# Reading a nanobody interface on an 8-oxo-dGTP diphosphatase

The target, an 8-oxo-dGTP diphosphatase from Bacillota: MKSSNKIVVALKGVIVNEGRVLIVQRAKEDKIGGGTWECVGGKIEFGEELESALLREIKEEVGLSVTVEKLLYATTFKTDPTRQVVILTYLCSSDSSNAILSKEHSSFKWATKEQLRLLLSPEIITDFEKNNVFSIEVLN

The starting nanobody (VHH): QLQLVESGGGLVQAGGSLRLSCTASGSHYLMGWFRQGPGKEREFVAYIIVESGNTYYADSVKGRFTISRDNAKNTLYLQMNSLKSEDTAVYYCAAITSYFADGWVWGKGTRVTVSS

Modelled complex:
């Protein structure tokens, strides 16, 4: 089989309300990364535009209607020898903090900059530092 | 297996200084200090990216605390100056061993008490 390698594109939102970022905790029973904290988002579907896909994922996962402000960074890594993930991370703003979780996540938090540095998965912390995400005006 | 051993905690008067040390075994990707005050959640203080040497600080400690690392001794330091009563906490050394680690590995903590 020639098609064993694949590239997956995921979109993530740094969703800000009153200087805090919405993060979600993966369901603890999830065998991959159960209990870890991450930004809201998900995989693009074939044929979707980038921002539309992100808005869809945010609405599905946390029930929020947000404004996509700008691309903060893109990164890539392999999850195994045959699978590569490209992540596009966008700044988003929300007028509401009334998140409603989907069944995929066990908890949410509107986290301060310092709480993000404690709670986020190591790869996300590293990417945020490399790309000066913690320095953006709306978090300071 | 990574092990982290803190030392240097103690009682100090407000305005004073204290240096915390953390000896580590094994490889590290990110090393840092967190603290937990009485009745409070654990909070970020400072960390250093081992490869680049870049340092980052919580707003509450900027200009007063300095994180550093001695590569030869495999030791992380936190120099704490101009200490305030609100700095009273158990200080934890912490490390992330790889980019895909499941989270922080924690030391047992060292207590710092700042008296007025």
């Amino acid at each position: 089989m020639k098609s064993s390698n694949k590239i997956v594109v995921a979109l993530k939102g740094v969703i800000v309300n009153e200087g805090r970022v919405l993060i979600v905790q993966r369901a603890k029973e999830d065998k991959i990364g159960g209990g870890t904290w991450e930004c809201v988002g998900g995989k693009i579907e074939f044929g979707e535009e980038l921002e539309s896909a992100l808005l869809r994922e945010i609405k599905e996962e946390v029930g929020l209607s947000v404004t996509v402000e700008k691309l903060l960074y893109a990164t890539t890594f392999k999850t195994d020898p045959t699978r590569q993930v490209v992540i596009l991370t966008y700044l988003c703003s929300s007028d509401s903090s009334n998140a409603i979780l989907s069944k995929e996540h066990s908890s949410f938090k509107w986290a301060t900059k310092e709480q993000l540095r404690l709670l986020l998965s190591p790869e996300i912390i590293t990417d945020f530092e490399k790309n000066n995400v913690f320095s953006i005006e709306v978090l300071n | 297996q990574l092990q982290l051993v803190e030392s240097g905690g103690g009682l100090v008067q407000a305005g004073g200084s204290l240096r915390l040390s953390c000896t580590a075994s094994g490889s590290h990707y990110l090393m840092g200090w967190f603290r937990q005050g009485p009745g409070k959640e654990r909070e970020f203080v400072a960390y250093i990216i081992v490869e680049s040497g870049n340092t980052y600080y919580a707003d509450s400690v900027k200009g007063r605390f300095t994180i550093s690392r001695d590569n030869a001794k495999n030791t992380l330091y936190l120099q704490m100056n101009s200490l305030k009563s609100e700095d009273t906490a158990v200080y934890y050394c912490a490390a992330i061993t790889s980019y895909f680690a499941d989270g922080w590995v924690w030391g047992k903590g060292t207590r710092v008490t700042v008296s007025s």

The site lies mainly on two helical stretches of the target, one bearing Lys113, Glu114, Arg117 and Leu118, the other Pro122, Glu123, Ile125, Thr126 and Glu129. Numbering is sequential along each chain and follows no antibody scheme.

At the start, binder Phe34 and Trp106 rest on target Leu118, and binder Phe44 on Arg117. The binder's Tyr47 spans both stretches and hydrogen bonds to Glu129, while its Asp59 forms a salt bridge with Lys113.

All structures and verdicts on binding here are computed, and none has been tested by experiment.

## The third binding loop and its neighbours

What happens if we change glycine 103 to arginine, in the binder's third binding loop, CDR3?

Prediction: The modelled interface deteriorates. Gly103 has no consistent target contact, and with arginine the binder cannot be placed reliably. Replacing glycine restricts the backbone, which might matter, but no contact explains the result. We keep the starting design.

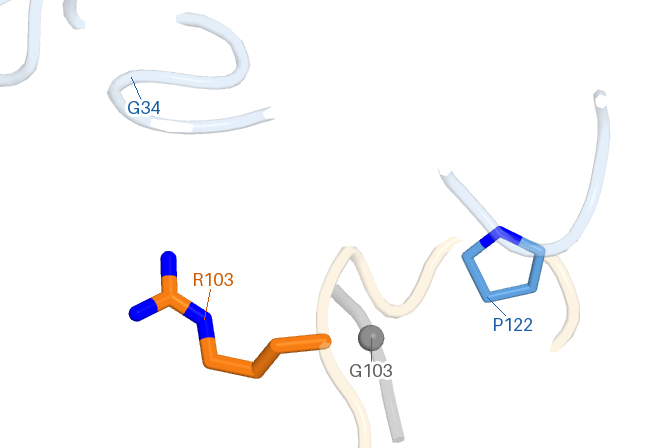
Glycine 103 to arginine near target Gly34 and Pro122, with the old side chain gray, the new one orange and target residues blue. Here and below, any dashes link polar atoms that lie close in one sampled model; a bond that most other predictions lack is treated as absent in the text.

How does the binder respond to tyrosine 56 to arginine, just past CDR2, with tyrosine 99 to histidine and alanine 101 to phenylalanine in CDR3?

Prediction: This design is inferior to the start by the score. Originally binder Tyr56 lies against target Glu129 and Tyr99 against Glu123, while Ala101 grazes Pro122. The variant has no dependable placement. Lost tyrosine packing or crowding by phenylalanine could contribute, but we cannot separate them.

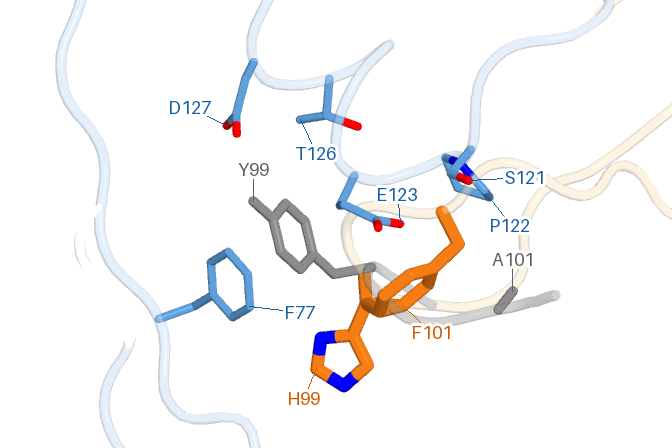
Tyrosine 99 to histidine and alanine 101 to phenylalanine, laid onto the earlier pose near target Phe77, Pro122 and Glu123.

What if tyrosine 99 to histidine and alanine 101 to phenylalanine come with tyrosine 29 to serine, in CDR1?

Prediction: The modelled interface deteriorates, so the start remains the best design so far. Binder Tyr29 only brushes target Thr126 beforehand, and afterwards the binder's position is uncertain. Suspicion falls on the CDR3 changes shared with the previous design, though neither is tested alone.

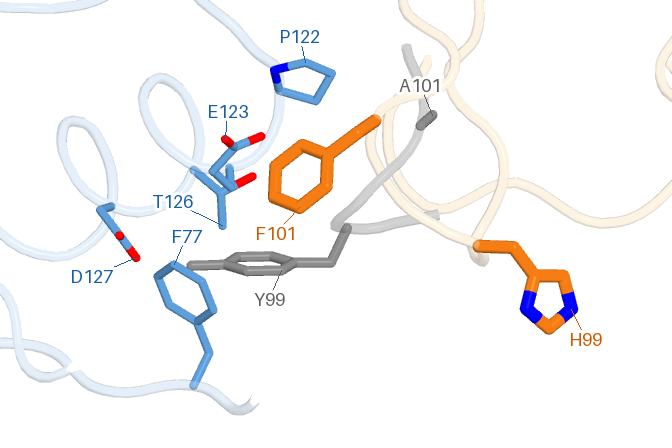
Alanine 101 to phenylalanine and tyrosine 99 to histidine, overlaid on the earlier pose beside target Pro122, Glu123 and Thr126.

What follows from changing isoleucine 96 to alanine, near the beginning of CDR3?

Prediction: The modelled interface improves greatly. Alanine sits against target Pro122 just as isoleucine does. Binder Tyr29 now meets Pro122 and Glu123 and hydrogen bonds to the Glu123 backbone, although binder Tyr47 loses its packing with Arg117, and Trp106 with Leu118.

The smaller side chain probably lets the rigid proline ring settle more comfortably among the binder's loops. We carry Ala96 forward.

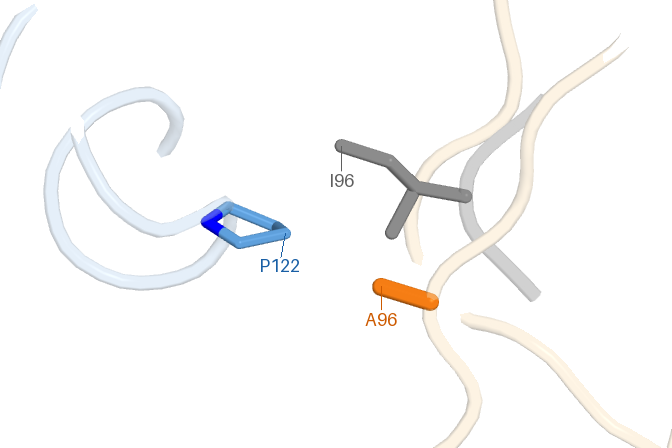
Isoleucine 96 to alanine beside target Pro122.

## Around target Pro122 and Glu129

Where do leucine 30 to valine in CDR1 and tryptophan 104 to valine in CDR3 take us?

Prediction: By the score, the result is far inferior to the Ala96 design. Both original side chains press against target Pro122, and with the valines no convincing complex emerges. Proline rings pack well against aromatic faces and aliphatic chains, and valine may be too short to supply that cover.

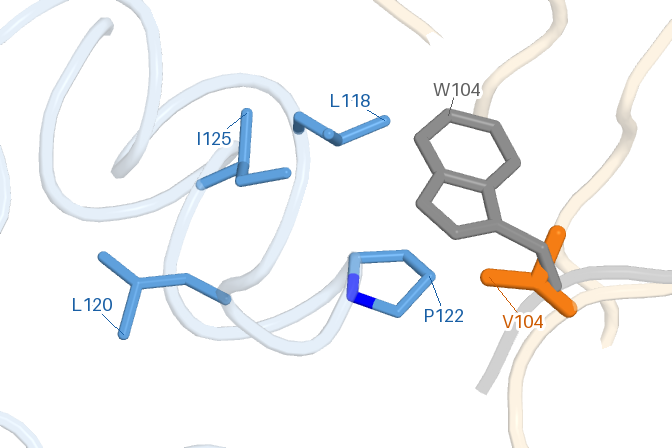
Tryptophan 104 to valine, laid onto the earlier pose near target Leu118, Leu120, Pro122 and Ile125.

And what of leucine 30 to isoleucine with tryptophan 104 to proline?

Prediction: The modelled interface deteriorates sharply. The same contacts with target Pro122 give way to an uncertain placement. Isoleucine keeps leucine's size but branches nearer the backbone, while proline removes the aromatic face and constrains the loop. Either could spoil the fit.

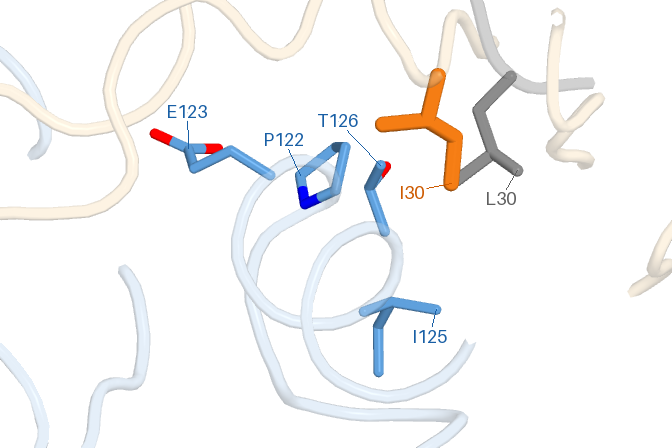
Leucine 30 to isoleucine near target Pro122, Glu123, Ile125 and Thr126.

What does leucine 30 to serine do on its own?

Prediction: It is far inferior by the score. A small polar group replaces the hydrocarbon lying against target Pro122, and the binder finds no reliable position. This isolates position 30 and suggests that leucine's nonpolar bulk matters, whether for touching the target or for supporting the binder's loops.

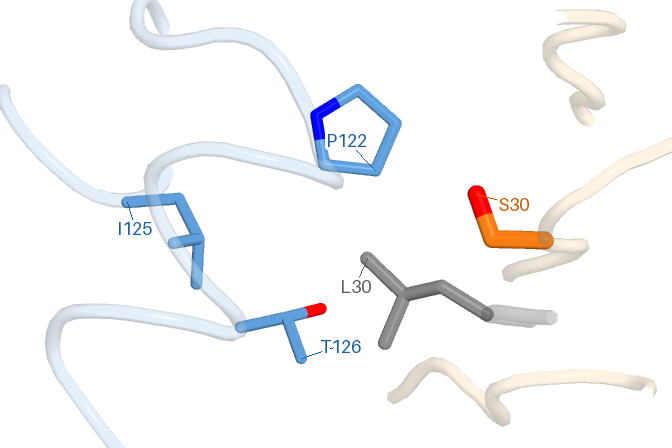
Leucine 30 to serine beside target Pro122, Ile125 and Thr126.

How does tyrosine 56 to methionine fare?

Prediction: The modelled interface deteriorates greatly. Both side chains lie against target Glu129, so the contacts alone do not explain it. A flat, rigid ring may support the glutamate's carbon chain better than flexible methionine does.

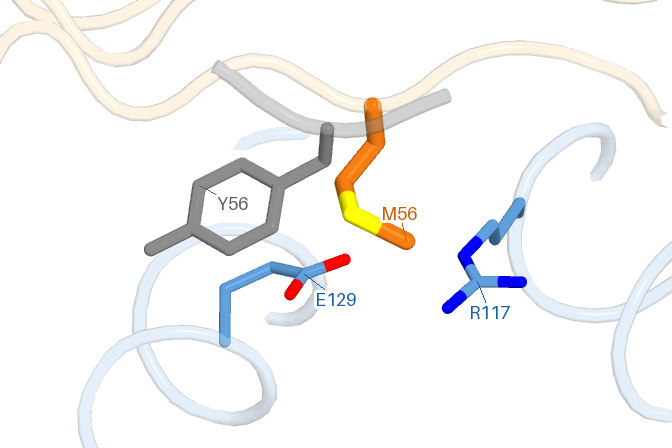
Tyrosine 56 to methionine with target Arg117 and Glu129.

What do we expect from leucine 30 to alanine, with threonine 97 to glutamate and aspartate 102 to proline in CDR3?

Prediction: The combination is far inferior by the score, and the Ala96 design stays ahead. Binder Ala30 lacks leucine's contact with target Pro122, and Glu97, like threonine, has no lasting partner. Binder Asp102 touches target Gly33 and hydrogen bonds to its backbone, whereas Pro102 merely skims Gly33, Thr36 and Glu123.

Elsewhere, binder Tyr99 and Phe100 gain contacts with target Phe77 and Asp80 respectively, but Tyr29 leaves Pro122. Those gains apparently cannot offset the losses.

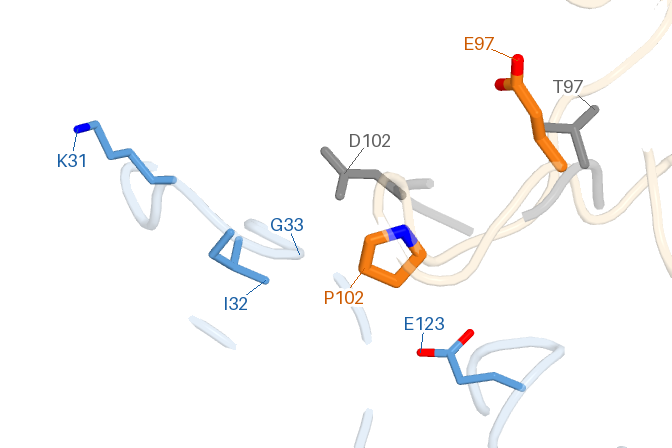
Aspartate 102 to proline and threonine 97 to glutamate near target Lys31, Ile32, Gly33 and Glu123.

## The helix face around target Thr126

What comes of isoleucine 49 to tyrosine in CDR2, together with tyrosine 99 to arginine?

Prediction: This design is superior by the score, and we keep both changes. Binder Ile49 touches target Thr126 and Lys130, while Tyr49 rests on Thr126 and hydrogen bonds to it. Binder Arg99 retains tyrosine's packing with target Glu123, adding a hydrogen bond between their backbones and a salt bridge to Asp127.

The pose also shifts. Binder Tyr29 trades Pro122 and Glu123 for a hydrogen bond to Thr126, Phe44 reaches target Glu114, and Tyr47 regains Arg117. A hydroxyl and a positive charge plausibly suit this polar, acidic face, but neither change can take the credit alone.

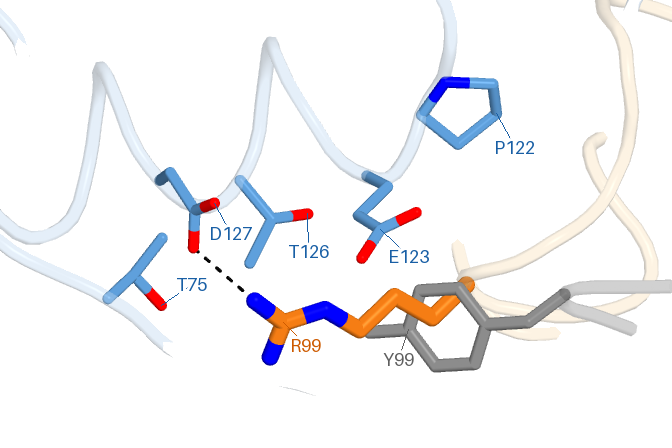
Tyrosine 99 to arginine near target Glu123, Thr126 and Asp127, with the old binder laid onto the new pose.

What happens with tyrosine 56 to arginine and, in CDR3, serine 98 to phenylalanine?

Prediction: Against the best design so far, the modelled interface deteriorates severely. Beforehand, binder Tyr56 rests on target Glu129 and Ser98 grazes Pro122. Afterwards the binder sits differently, with Arg56 against target Glu18 and Gly19, and Phe98 against Lys70. Placing arginine near a glutamate does not guarantee a salt bridge, and the lost ring or the added bulk may unseat the earlier pose.

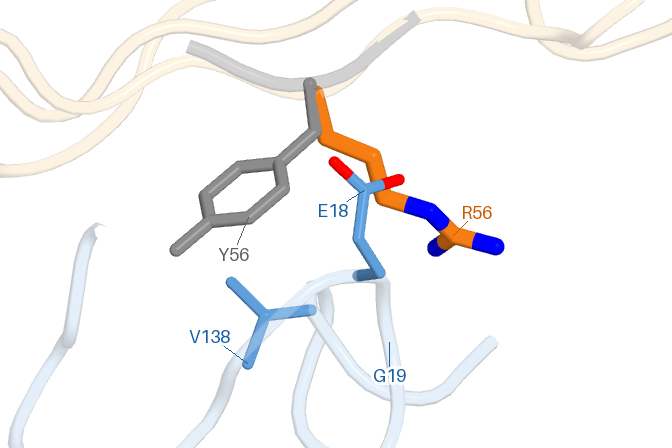
Tyrosine 56 to arginine near target Glu18, Gly19 and Val138, with the old binder laid onto the new pose.

How does tyrosine 56 to phenylalanine compare?

Prediction: The modelled interface is essentially unchanged, and Tyr56 stays. Phenylalanine keeps the contact with target Glu129 without a hydroxyl. Taken with the methionine and arginine designs, this suggests that the aromatic ring is what counts here.

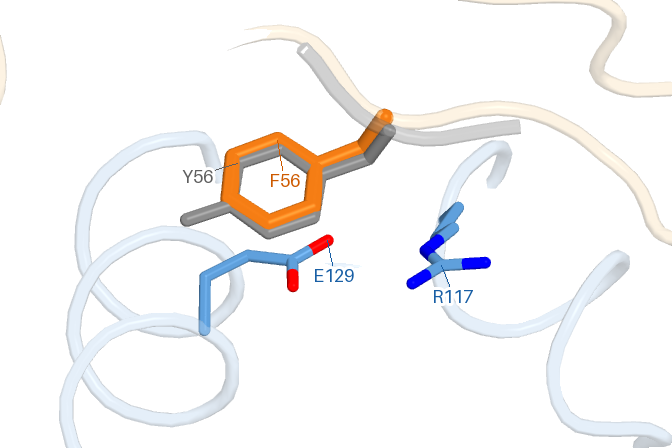
Tyrosine 56 to phenylalanine with target Arg117 and Glu129.

What is the effect of arginine 99 to isoleucine?

Prediction: The design is far inferior by the score, so Arg99 stays. Arginine engages target Glu123 and Asp127, but with isoleucine there is no trustworthy placement. A branched hydrocarbon cannot form the salt bridge and probably suits this acidic patch poorly.

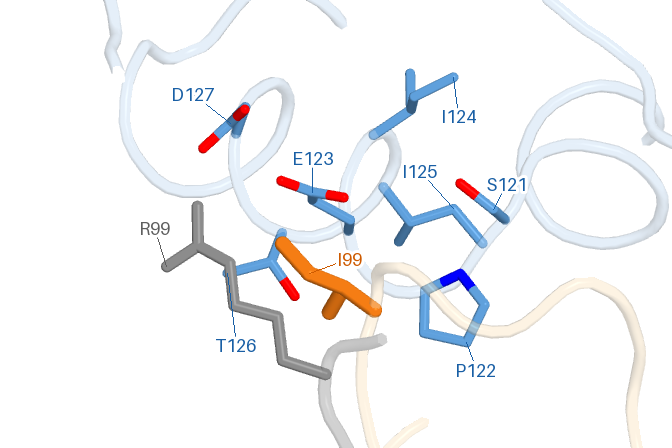
Arginine 99 to isoleucine, laid onto the earlier pose along target Ser121 to Asp127.

## Between target Gly34 and Glu123

What if we combine threonine 55 to alanine, at the end of CDR2, with aspartate 102 to glycine and glycine 103 to arginine?

Prediction: The modelled interface improves, and all three changes go forward. Position 55 has no consistent target contact either way. Binder Asp102 lies against target Thr36, whereas Gly102 hydrogen bonds through its backbone to Glu123. Binder Gly103 only brushes Pro122, but Arg103 takes over Thr36 and hydrogen bonds to the backbone of target Gly34.

Binder Trp104 also settles against Pro122. In exchange, binder Tyr29 loses its hydrogen bond to Thr126, Arg99 its backbone bond to Glu123, and Ala58 its contact with Glu114.

Recall that Arg103 alone is unfavorable in the starting design. A neighbouring glycine may give it the freedom to reach the target, though the other accumulated changes could matter as much.

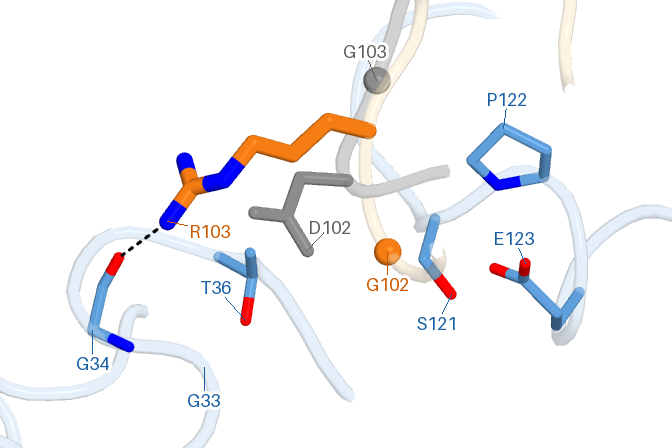
Aspartate 102 to glycine and glycine 103 to arginine near target Gly34, Thr36, Pro122 and Glu123.

How do serine 52 to threonine in CDR2, alanine 55 to threonine and glycine 102 to proline fare together?

Prediction: They give a design that is inferior by the score. Positions 52 and 55 have no steady partner before or after. Proline lacks a backbone NH and loses Gly102's hydrogen bond to target Glu123, only skimming that residue, Thr36, Ser121 and Pro122.

Binder Arg99 regains a salt bridge with Asp127, while Tyr47 loses a hydrogen bond to Arg117. Proline is the likeliest cause of the decline, although it is not isolated.

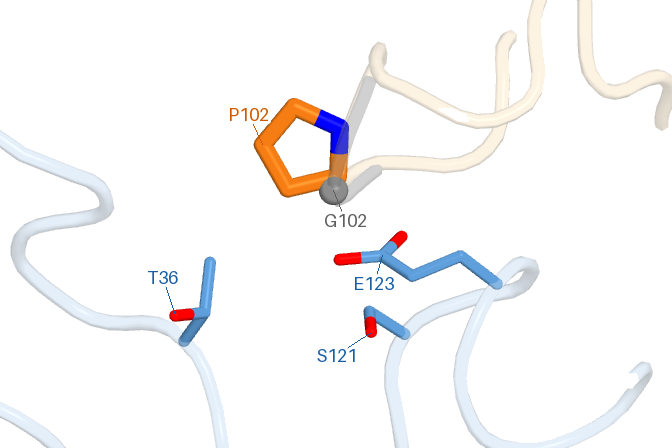
Glycine 102 to proline beside target Thr36, Ser121 and Glu123.

## The whole interface

The best design overall carries Tyr49, Ala55, Ala96, Arg99, Gly102 and Arg103. It is far superior to the start by the score, and its interface is predicted with confidence.

Its sequence: QLQLVESGGGLVQAGGSLRLSCTASGSHYLMGWFRQGPGKEREFVAYIYVESGNAYYADSVKGRFTISRDNAKNTLYLQMNSLKSEDTAVYYCAAATSRFAGRWVWGKGTRVTVSS

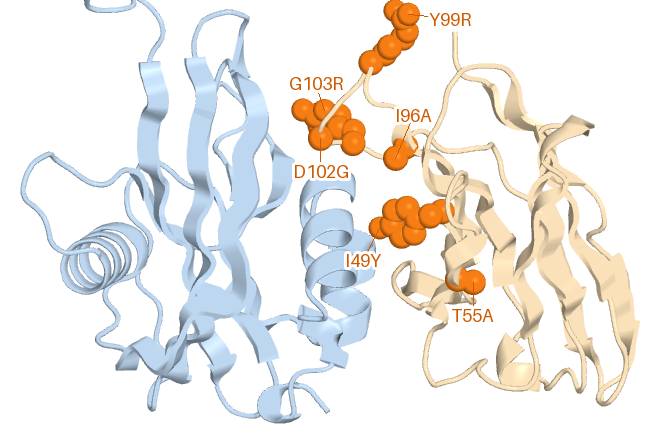
The final complex, with the target pale blue, the binder pale orange and side chains that differ from the start as orange spheres.

So what does this target want from a binder? Around target Pro122, the predictions favor a small alanine at binder position 96, with Leu30 and Trp104 retained. Along that helix they favor tyrosines at 29, 47 and 49, hydrogen bonding to Glu123, Glu129 and Thr126 respectively, and an aromatic ring at 56. On the other helical stretch, binder Phe34, Arg42, Phe44 and Asp59 supply packing and a salt bridge, though no design varies them.

In CDR3, the predictions favor flexible Gly102 beside an Arg103 that reaches target Gly34 and Thr36. They also prefer arginine to isoleucine at 99, although its salt bridge does not persist in the final model.

They argue against isoleucine's bulk at 96, shrinking Leu30 and removing the ring at 56. Replacing Trp104, putting proline at 102 and pairing His99 with Phe101 also look unfavorable, but that evidence comes only from designs with other changes too.